Our target was a DUF3168 domain-containing protein from an uncultured Caudovirales phage.

Target sequence: MYIAELVQSQLLAVSGLTKVAADLRVAGDVLPVIVYEVESDDTVDMITGGEIAWKGIVRITCISTSLTAAIGLADAVRIGVHQQTWASTYATCYMCTVTDQKNNLIDDGAPGLLDVSRSVTLTLQIFYKDN

Starting minibinder: SEEKELEELISKAEKIRDKVENLDLDIPQNEFMAYYFFAMDILDKIAKKADKLEKNKKFKGEVKDLKKLVKEIKKLFNEKKALKQ

Modelled complex:
């Protein structure tokens, strides 16, 4: 149940950032930033002998002042979470998989009016247990 | 009570053994590894609690059997992990 705390703990540990936001709307205007959003968090019937386990889906958006910097941040996150285990105060990840990556690659040619893509979004599947 | 705690540990280990014996090796690798790490963590906790109960000589034989069961389950799961790779 503590998937948000579990994810935030690892993102801070592997990104080198001092700020990780739980929602894009609260990220503020300071870059670089990592924003995470919990898409789902469901119990799973796992081989645990009566312990409750969870499968969570989390989107991680790495935002920076340039696409190259955003890709670098996303790479650090991927290395730090893909096929990794880790523990936080309230939960333990037993397997995390990066299942998707979306780079924002569109520049529509209008300088100053274009939202130049400076973000990379990773999708994580997390098998975990509360402590 | 310590007797009830030991009974619960034995039951939990037996449930894990049964699930490991019946684990479908065709499941995705990430699910298999999640099951593996879950089981190893629980088995380590069972062994740790068994060590504490061993101080009471009344349970010495049962604790020895429980520790043996934990080792056998770990061995079985490691054998299945090798086959999956």
């Amino acid at each position: 149940m503590y998937i948000a705390e579990l994810v935030q703990s690892q993102l801070l540990a592997v990104s080198g950032l001092t700020k990780v936001a739980a929602d894009l709307r609260v990220a503020g205007d300071v870059l670089p930033v990592i924003v995470y959003e919990v898409e789902s968090d469901d119990t799973v019937d796992m081989i645990t002998g009566g312990e409750i386990a969870w499968k969570g889906i989390v989107r991680i958006t790495c935002i920076s002042t340039s696409l190259t910097a955003a890709i670098g941040l996303a790479d650090a996150v991927r290395i730090g979470v893909h096929q990794q285990t880790w523990a936080s105060t309230y939960a333990t990840c037993y397997m995390c998989t990066v299942t998707d990556q979306k780079n924002n690659l569109i520049d529509d040619g209008a300088p100053g009016l274009l939202d130049v893509s400076r973000s990379v979004t990773l999708t994580l599947q997390i098998f975990y247990k509360d402590n | 009570s310590e007797e009830k705690e030991l009974e619960e540990l034995i039951s939990k280990a037996e449930k894990i053994r049964d699930k490991v014996e019946n684990l479908d090796l065709d499941i995705p690798q990430n699910e298999f590894m999640a099951y593996y790490f879950f089981a190893m963590d629980i088995l380590d906790k069972i062994a740790k609690k068994a060590d504490k109960l061993e101080k009471n000589k009344k349970f010495k034989g049962e604790v020895k059997d429980l520790k043996k069961l934990v080792k056998e389950i770990k061995k079985l799961f490691n054998e299945k992990k090798a086959l999956k790779q």

Every structure and binding outcome here came from a computed prediction, and none was measured.

## Aromatic swaps in helix 2

We began with Y35W/F38Y, which lost to the starting design on predicted affinity. Both mutations enlarged aromatic side chains on the binder's second helix. Neither design could be placed on the target with confidence, so there were no reliable contacts to explain the loss.

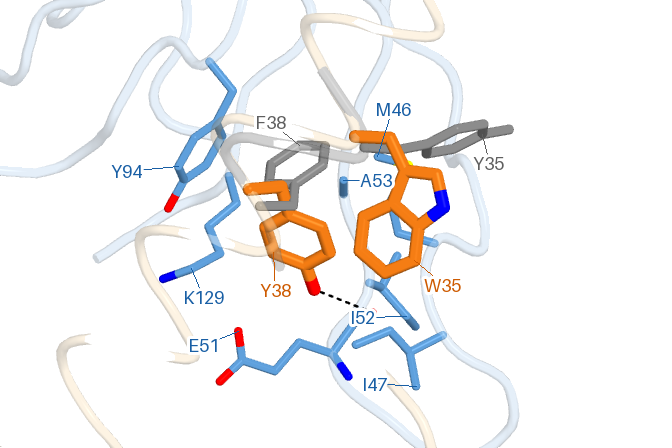
Y35W/F38Y near target Met46, Ile47 and Tyr94, with old side chains in gray, new ones in orange and target residues in blue. In every panel, a dashed line is a polar contact in that particular model; the text counts only contacts that most of the models share.

## Further along helix 2

With D41W/I42Q, predicted binding deteriorated relative to the start. A small acid became a large aromatic, and its hydrophobic neighbor became polar. The binding position was still uncertain, and we could not tell which mutation was responsible.

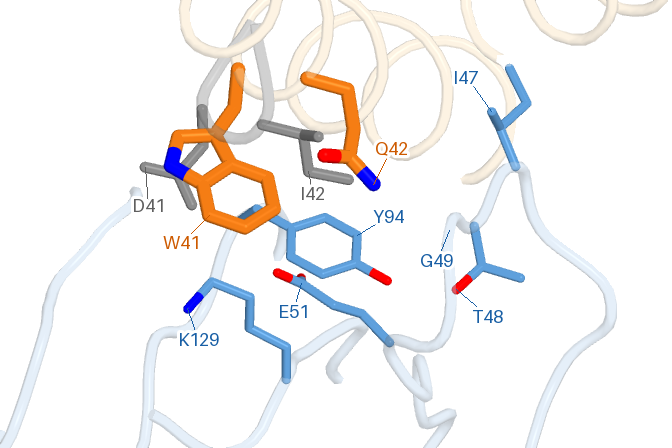
D41W/I42Q near target Thr48, Glu51, Tyr94 and Lys129.

## Methionine at 38

Next came F38M, and predicted affinity improved greatly. Where the starting design had no dependable placement, binder Met38 now nestled between the target's loop residues Met46 and Thr48 and its strand residues Ala53 and Tyr94. Methionine is hydrophobic but slender and flexible, so it probably fitted a space that a rigid ring could not. This became the best design so far.

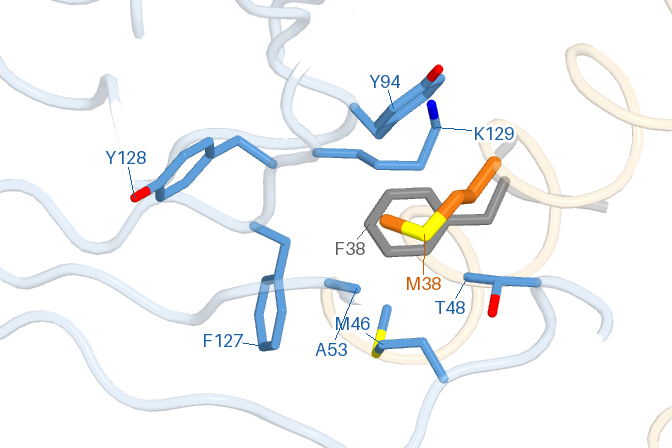
F38M among target Met46, Thr48, Ala53 and Tyr94.

## A pair of acids

The binder bearing K19E/N30D was predicted to engage the target far more tightly than the best design so far. On helix 1, binder Lys19 had formed a salt bridge with target Asp45. Glu19 gave that up, stayed against target Ile47, and hydrogen-bonded to the loop backbone at Ile47, Thr48 and Gly49. A carboxylate is a natural partner for exposed backbone NH groups.

On helix 2, Asp30 kept the asparagine's hydrogen bond to target Thr97 and added one to Gln125. Elsewhere, binder Lys12 and Ile42 reached target Glu51, and binder Lys45 no longer sat near the like charge of target Lys129. We could not divide the credit between the mutations, and both were carried forward.

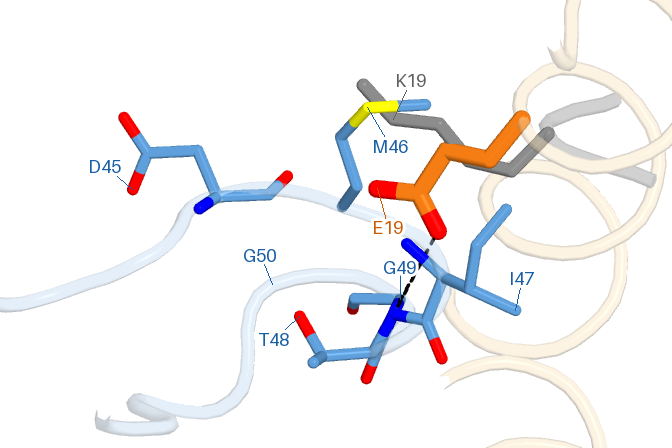
The K19E mutation beside the target stretch from Asp45 to Gly50.

## Positions 15 and 19

Against the best design so far, K15R/E19T lost on predicted affinity. Binder Arg15 stayed against target Gly49, as the lysine had, and added a hydrogen bond to its backbone. Thr19, however, only touched target Ile47, without the glutamate's backbone bonds, and binder Val20 lost Ile47. Those missing bonds were a plausible cause, though this pair alone could not establish it.

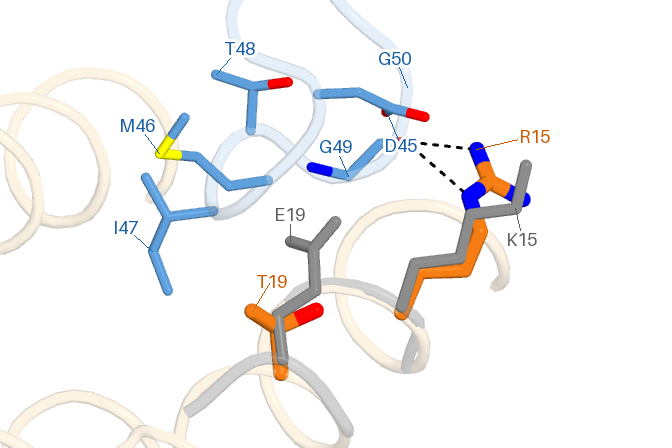
K15R/E19T beside target Ile47, Thr48 and Gly49.

## A position in helix 3

With V70I, predicted binding was essentially unchanged. Neither valine nor isoleucine made lasting contact with the target from here, so an extra methylene had little to offer. Binder Lys15 picked up target Gly50 to no evident benefit, and we kept Val70.

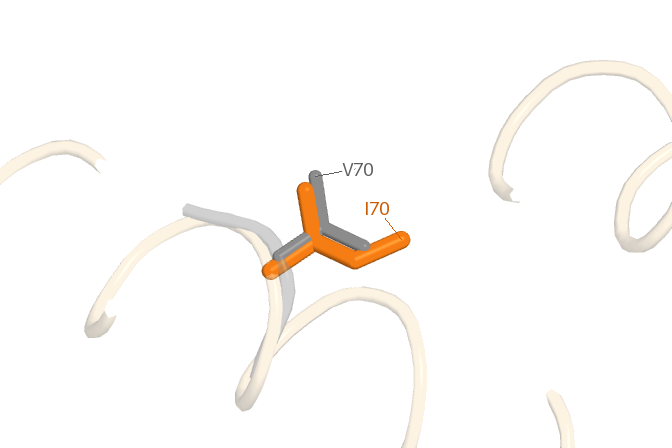
V70I, with no target residue close enough to be drawn.

## Isoleucine at 19

Then came E19I, and predicted affinity worsened sharply. Binder Ile19 still lay against target Ile47, but a hydrocarbon side chain could not reproduce the glutamate's hydrogen bonds to the loop backbone. Binder Ile16 also lost target Gly49. Hydrophobic contact was apparently a poor substitute for polar anchoring.

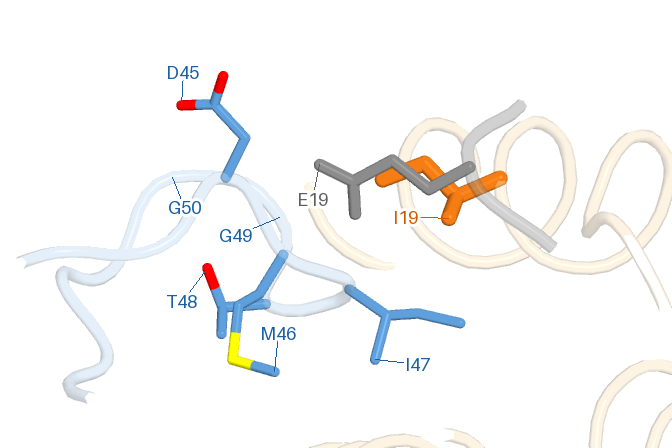
E19I beside target Ile47, Thr48 and Gly49.

## Isoleucine at 20

The V20I mutant was expected to hold the target about as tightly as the best design so far. Both side chains, on helix 1, rested against target Ile47, and the larger one found no new partner. Valine seemed sufficient, and it stayed.

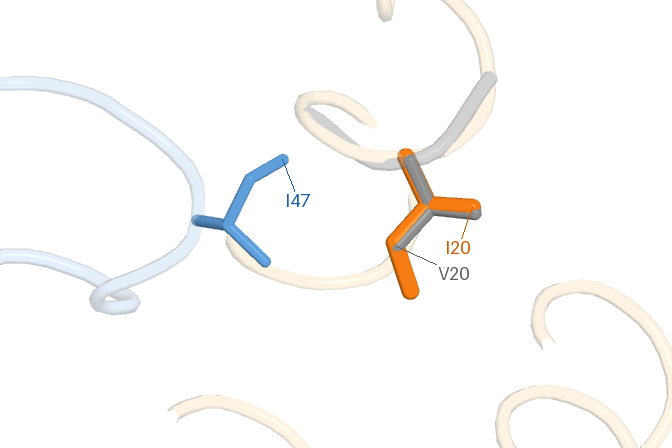
V20I next to target Ile47.

## Aspartate at 19

E19D roughly tied with the best design so far on predicted affinity. The shorter acid kept its contact with target Ile47 and the hydrogen bond to that residue's backbone, but no longer bonded to Thr48 or Gly49. Binder Tyr35 also gained target Val44. A carboxylate that reached the loop seemed to matter more than the full set of bonds. We retained Glu19.

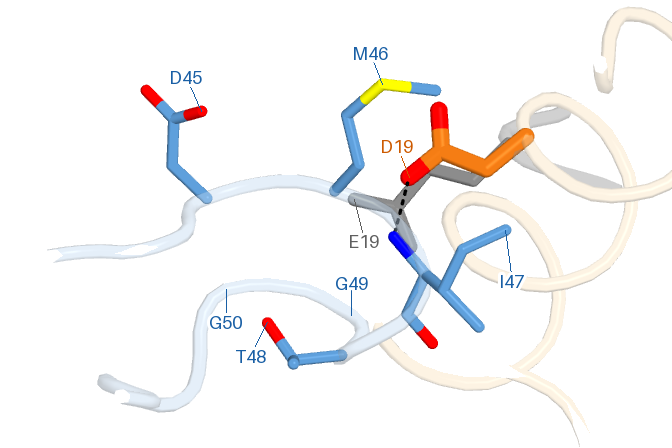
E19D beside target Ile47, Thr48 and Gly49.

## Leucine at 19

With E19L, predicted binding deteriorated badly. Binder Leu19 touched target Met46 as well as Ile47, but the backbone hydrogen bonds vanished, and binder Ile16 lost target Thr48 and Gly49. As with isoleucine, a nonpolar group probably left the loop's backbone without a suitable partner.

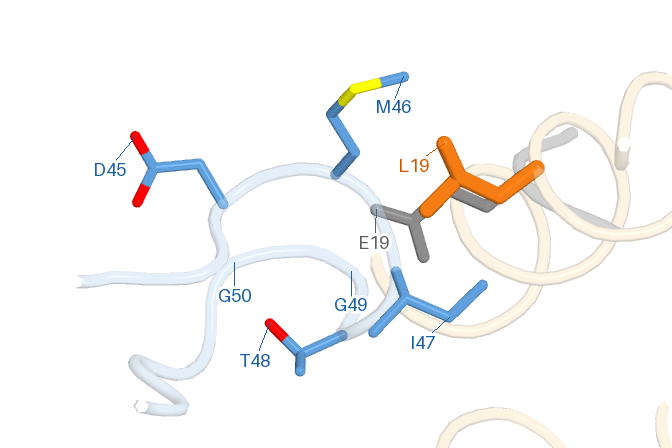
E19L beside target Met46, Ile47, Thr48 and Gly49.

## Arginine at 30

We moved to D30R, and predicted affinity worsened. Binder Asp30 had hydrogen-bonded to Thr97 and Gln125 on the target's strands, whereas arginine merely leaned against Thr97. The lost bonds, the added bulk and the reversed charge were all possible causes, and this mutant could not separate them.

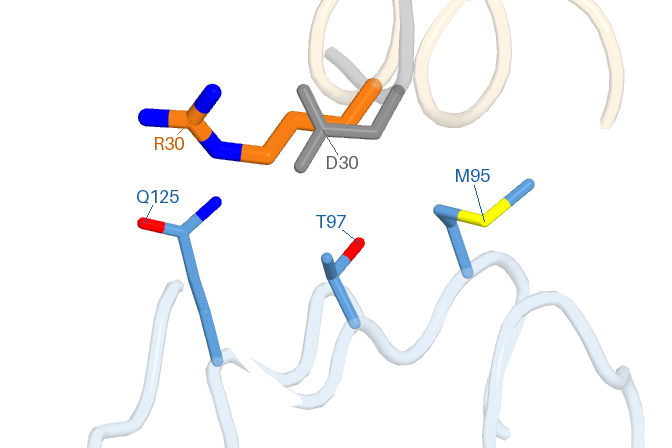
D30R near target Thr97 and Gln125.

## Tyrosine at 31

The binder bearing E31Y was modelled as binding less tightly than the best design so far. On helix 2, Tyr31 kept the glutamate's contact with target Phe127 and added a hydrogen bond to target Lys55. But other contacts shifted. Binder Glu19 lost its packing against target Ile47 and its bond to the Thr48 backbone, and binder Lys12 left target Glu51. Despite some new packing on Thr48 and Glu51, the bulky ring may have disturbed the hold on the loop.

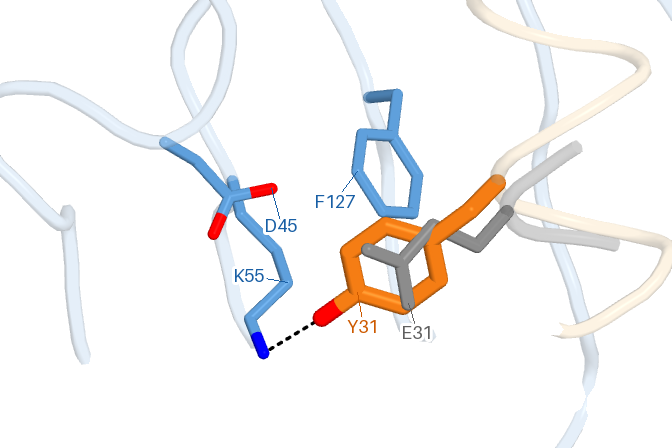
E31Y near target Lys55 and Phe127.

## Threonine at 19

E19T, this time alone, lost to the best design so far on predicted affinity. Binder Thr19 touched target Ile47 but made no bonds to the loop backbone, while binder Ile16 lost Gly49 and Val20 lost Ile47. Threonine's hydroxyl, on so short a side chain, apparently could not stand in for a carboxylate. This mutation could therefore account for the earlier K15R/E19T loss.

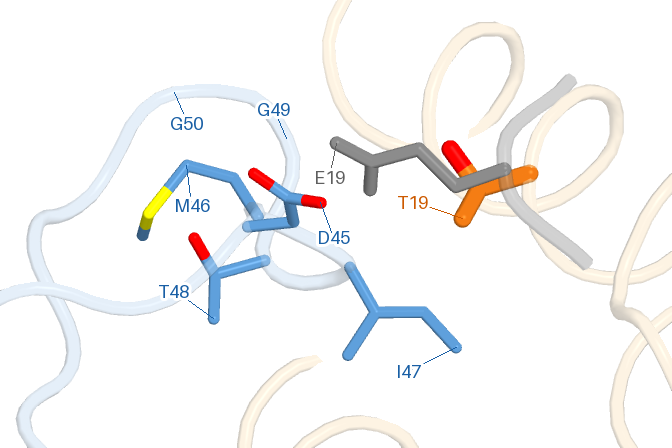
E19T beside target Ile47, Thr48 and Gly49.

## Rings at 35 and 38

With Y35F/M38Y, predicted binding deteriorated steeply. Binder Tyr35 had touched target Met46, Ile47 and Phe127, and phenylalanine kept only Met46. Tyr38 retained the methionine's contacts with target Ala53, Tyr94 and Lys129 and added Met46 and Thr48. Yet binder Lys12, Val20 and Ile42 lost target Glu51, Ile47 and Lys129, respectively. A ring at 38 may have wedged the surfaces apart, consistent with the F38M result, although Y35F could also have contributed.

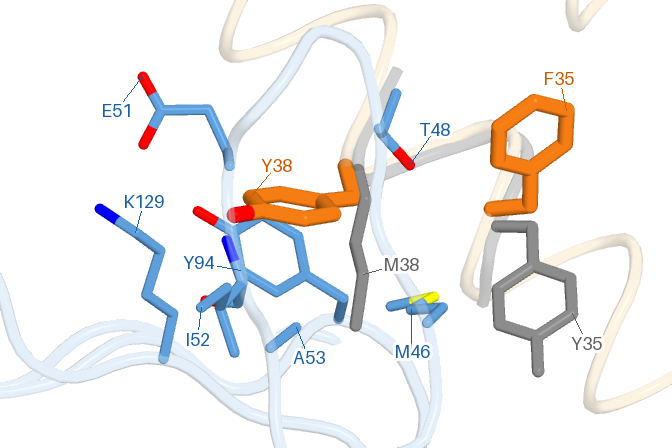
Y35F/M38Y near target Met46, Thr48, Ala53, Tyr94 and Lys129.

## Asparagine at 15

Next was K15N, and predicted affinity was about maintained. Asparagine sat against target Gly49 just as lysine had, suggesting that this helix 1 position needed neither length nor positive charge. We kept Lys15.

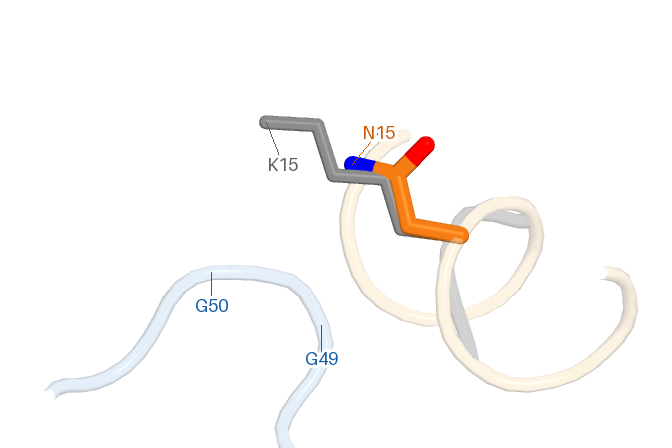
K15N near target Gly49 and Gly50.

## Glutamine at 30

The D30Q mutant was predicted to engage the target about as tightly as the best design so far. Binder Gln30 gave up the hydrogen bonds to target Thr97 and Gln125 and touched Gln83 instead. Binder Tyr35 gained target Val44, while binder Ile16 lost Thr48. So those bonds looked dispensable, and arginine's trouble more likely lay in its size or charge. Asp30 stayed.

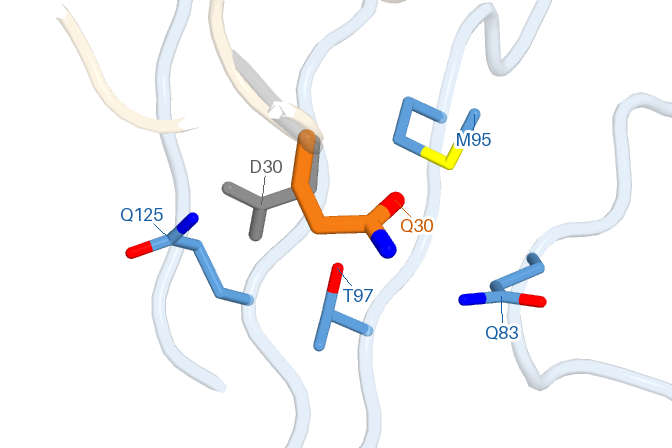
D30Q near target Gln83, Thr97 and Gln125.

## Isoleucine at 37

Against the best design so far, F37I lost on predicted affinity. From helix 2, binder Phe37 had spread across target Thr85, Tyr94 and Met95, while isoleucine reached only Tyr94. This patch seemed to need the breadth of a ring, and hydrophobicity alone was not enough.

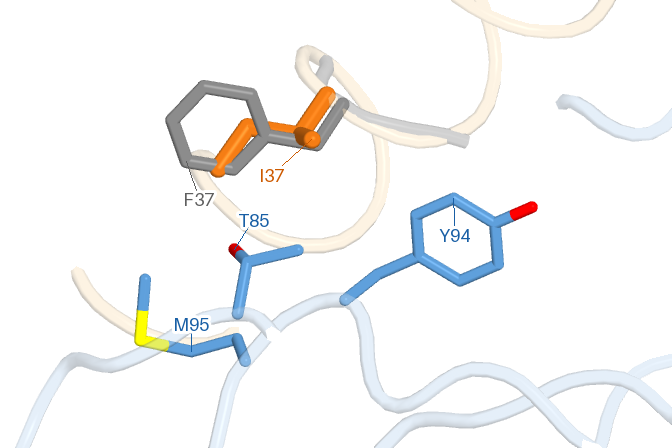
F37I near target Thr85, Tyr94 and Met95.

## Asparagine at 35

With Y35N, predicted binding improved greatly. Binder Asn35 gave up the tyrosine's contact with target Phe127, stayed against Met46 and Ile47, and added a hydrogen bond to the Ile47 backbone. A compact amide can donate and accept hydrogen bonds close to its own helix, and it probably suited the loop's edge better than a large ring. This became the best design so far.

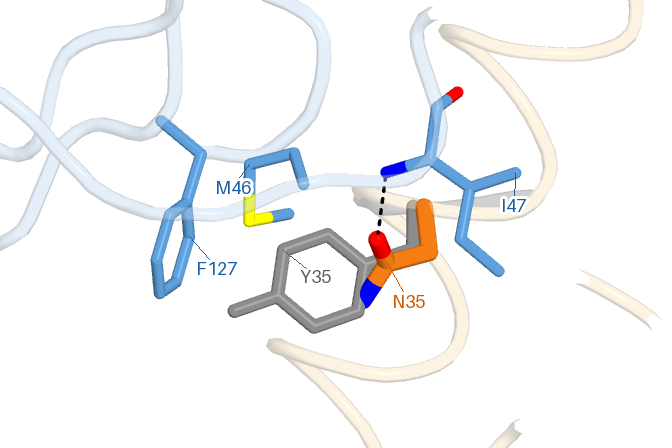
Y35N near target Met46, Ile47 and Phe127.

## Alanine at 31

We then came to E31A, and predicted affinity held about steady. Alanine touched target Phe127 as glutamate had, suggesting that the contact came from the base of the side chain and needed no charge. We retained Glu31.

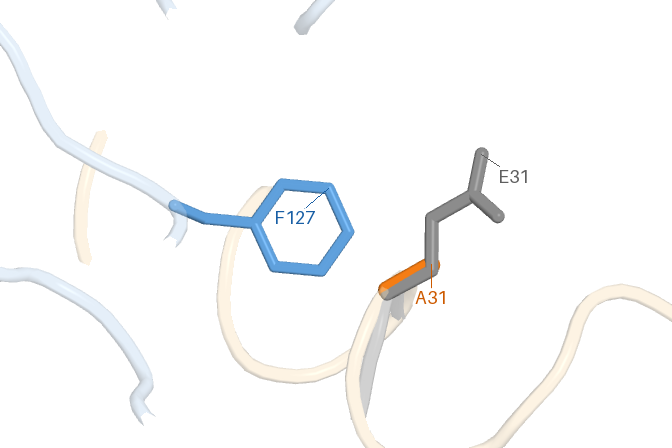
E31A next to target Phe127.

## What this target wanted

The best design overall carried K19E/N30D/Y35N/F38M. It had a confidently modelled interface and was predicted to bind far better than the start.

Final sequence: SEEKELEELISKAEKIRDEVENLDLDIPQDEFMANYFMAMDILDKIAKKADKLEKNKKFKGEVKDLKKLVKEIKKLFNEKKALKQ

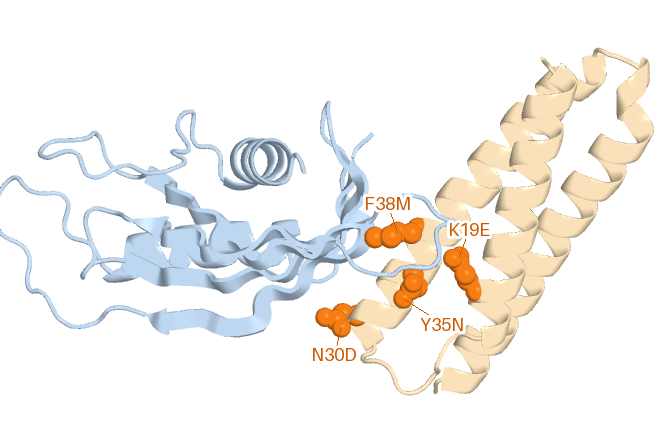
The final complex, with the target in pale blue, the binder in pale orange and side chains that differ from the start as orange spheres.

The predictions favored, above all, a polar hold on the backbone of the target's Met46 to Glu51 loop. That meant an acid at binder position 19, either glutamate or aspartate, and asparagine at 35. In the final model, Glu19 bonded to target Thr48 and Gly49, and Asn35 to Ile47. Around them, binder Val20, Leu23, Ala39 and Phe77 enclosed the Ile47 side chain, and binder Lys12 formed a salt bridge with target Glu51.

Toward the target's strands, the predictions favored flexible methionine at binder position 38, between the loop and Tyr94, and a broad phenylalanine at 37, over Thr85, Tyr94 and Met95. Binder Asp41 also hydrogen-bonded to Tyr94, though it was never changed alone. There was some latitude elsewhere, with asparagine tolerated at binder position 15, isoleucine at 20 and 70, glutamine at 30 and alanine at 31.

The choices to avoid, by these predictions, were hydrophobic residues or threonine at 19, arginine at 30, tyrosine at 31, isoleucine at 37, and aromatic rings at 35 and 38.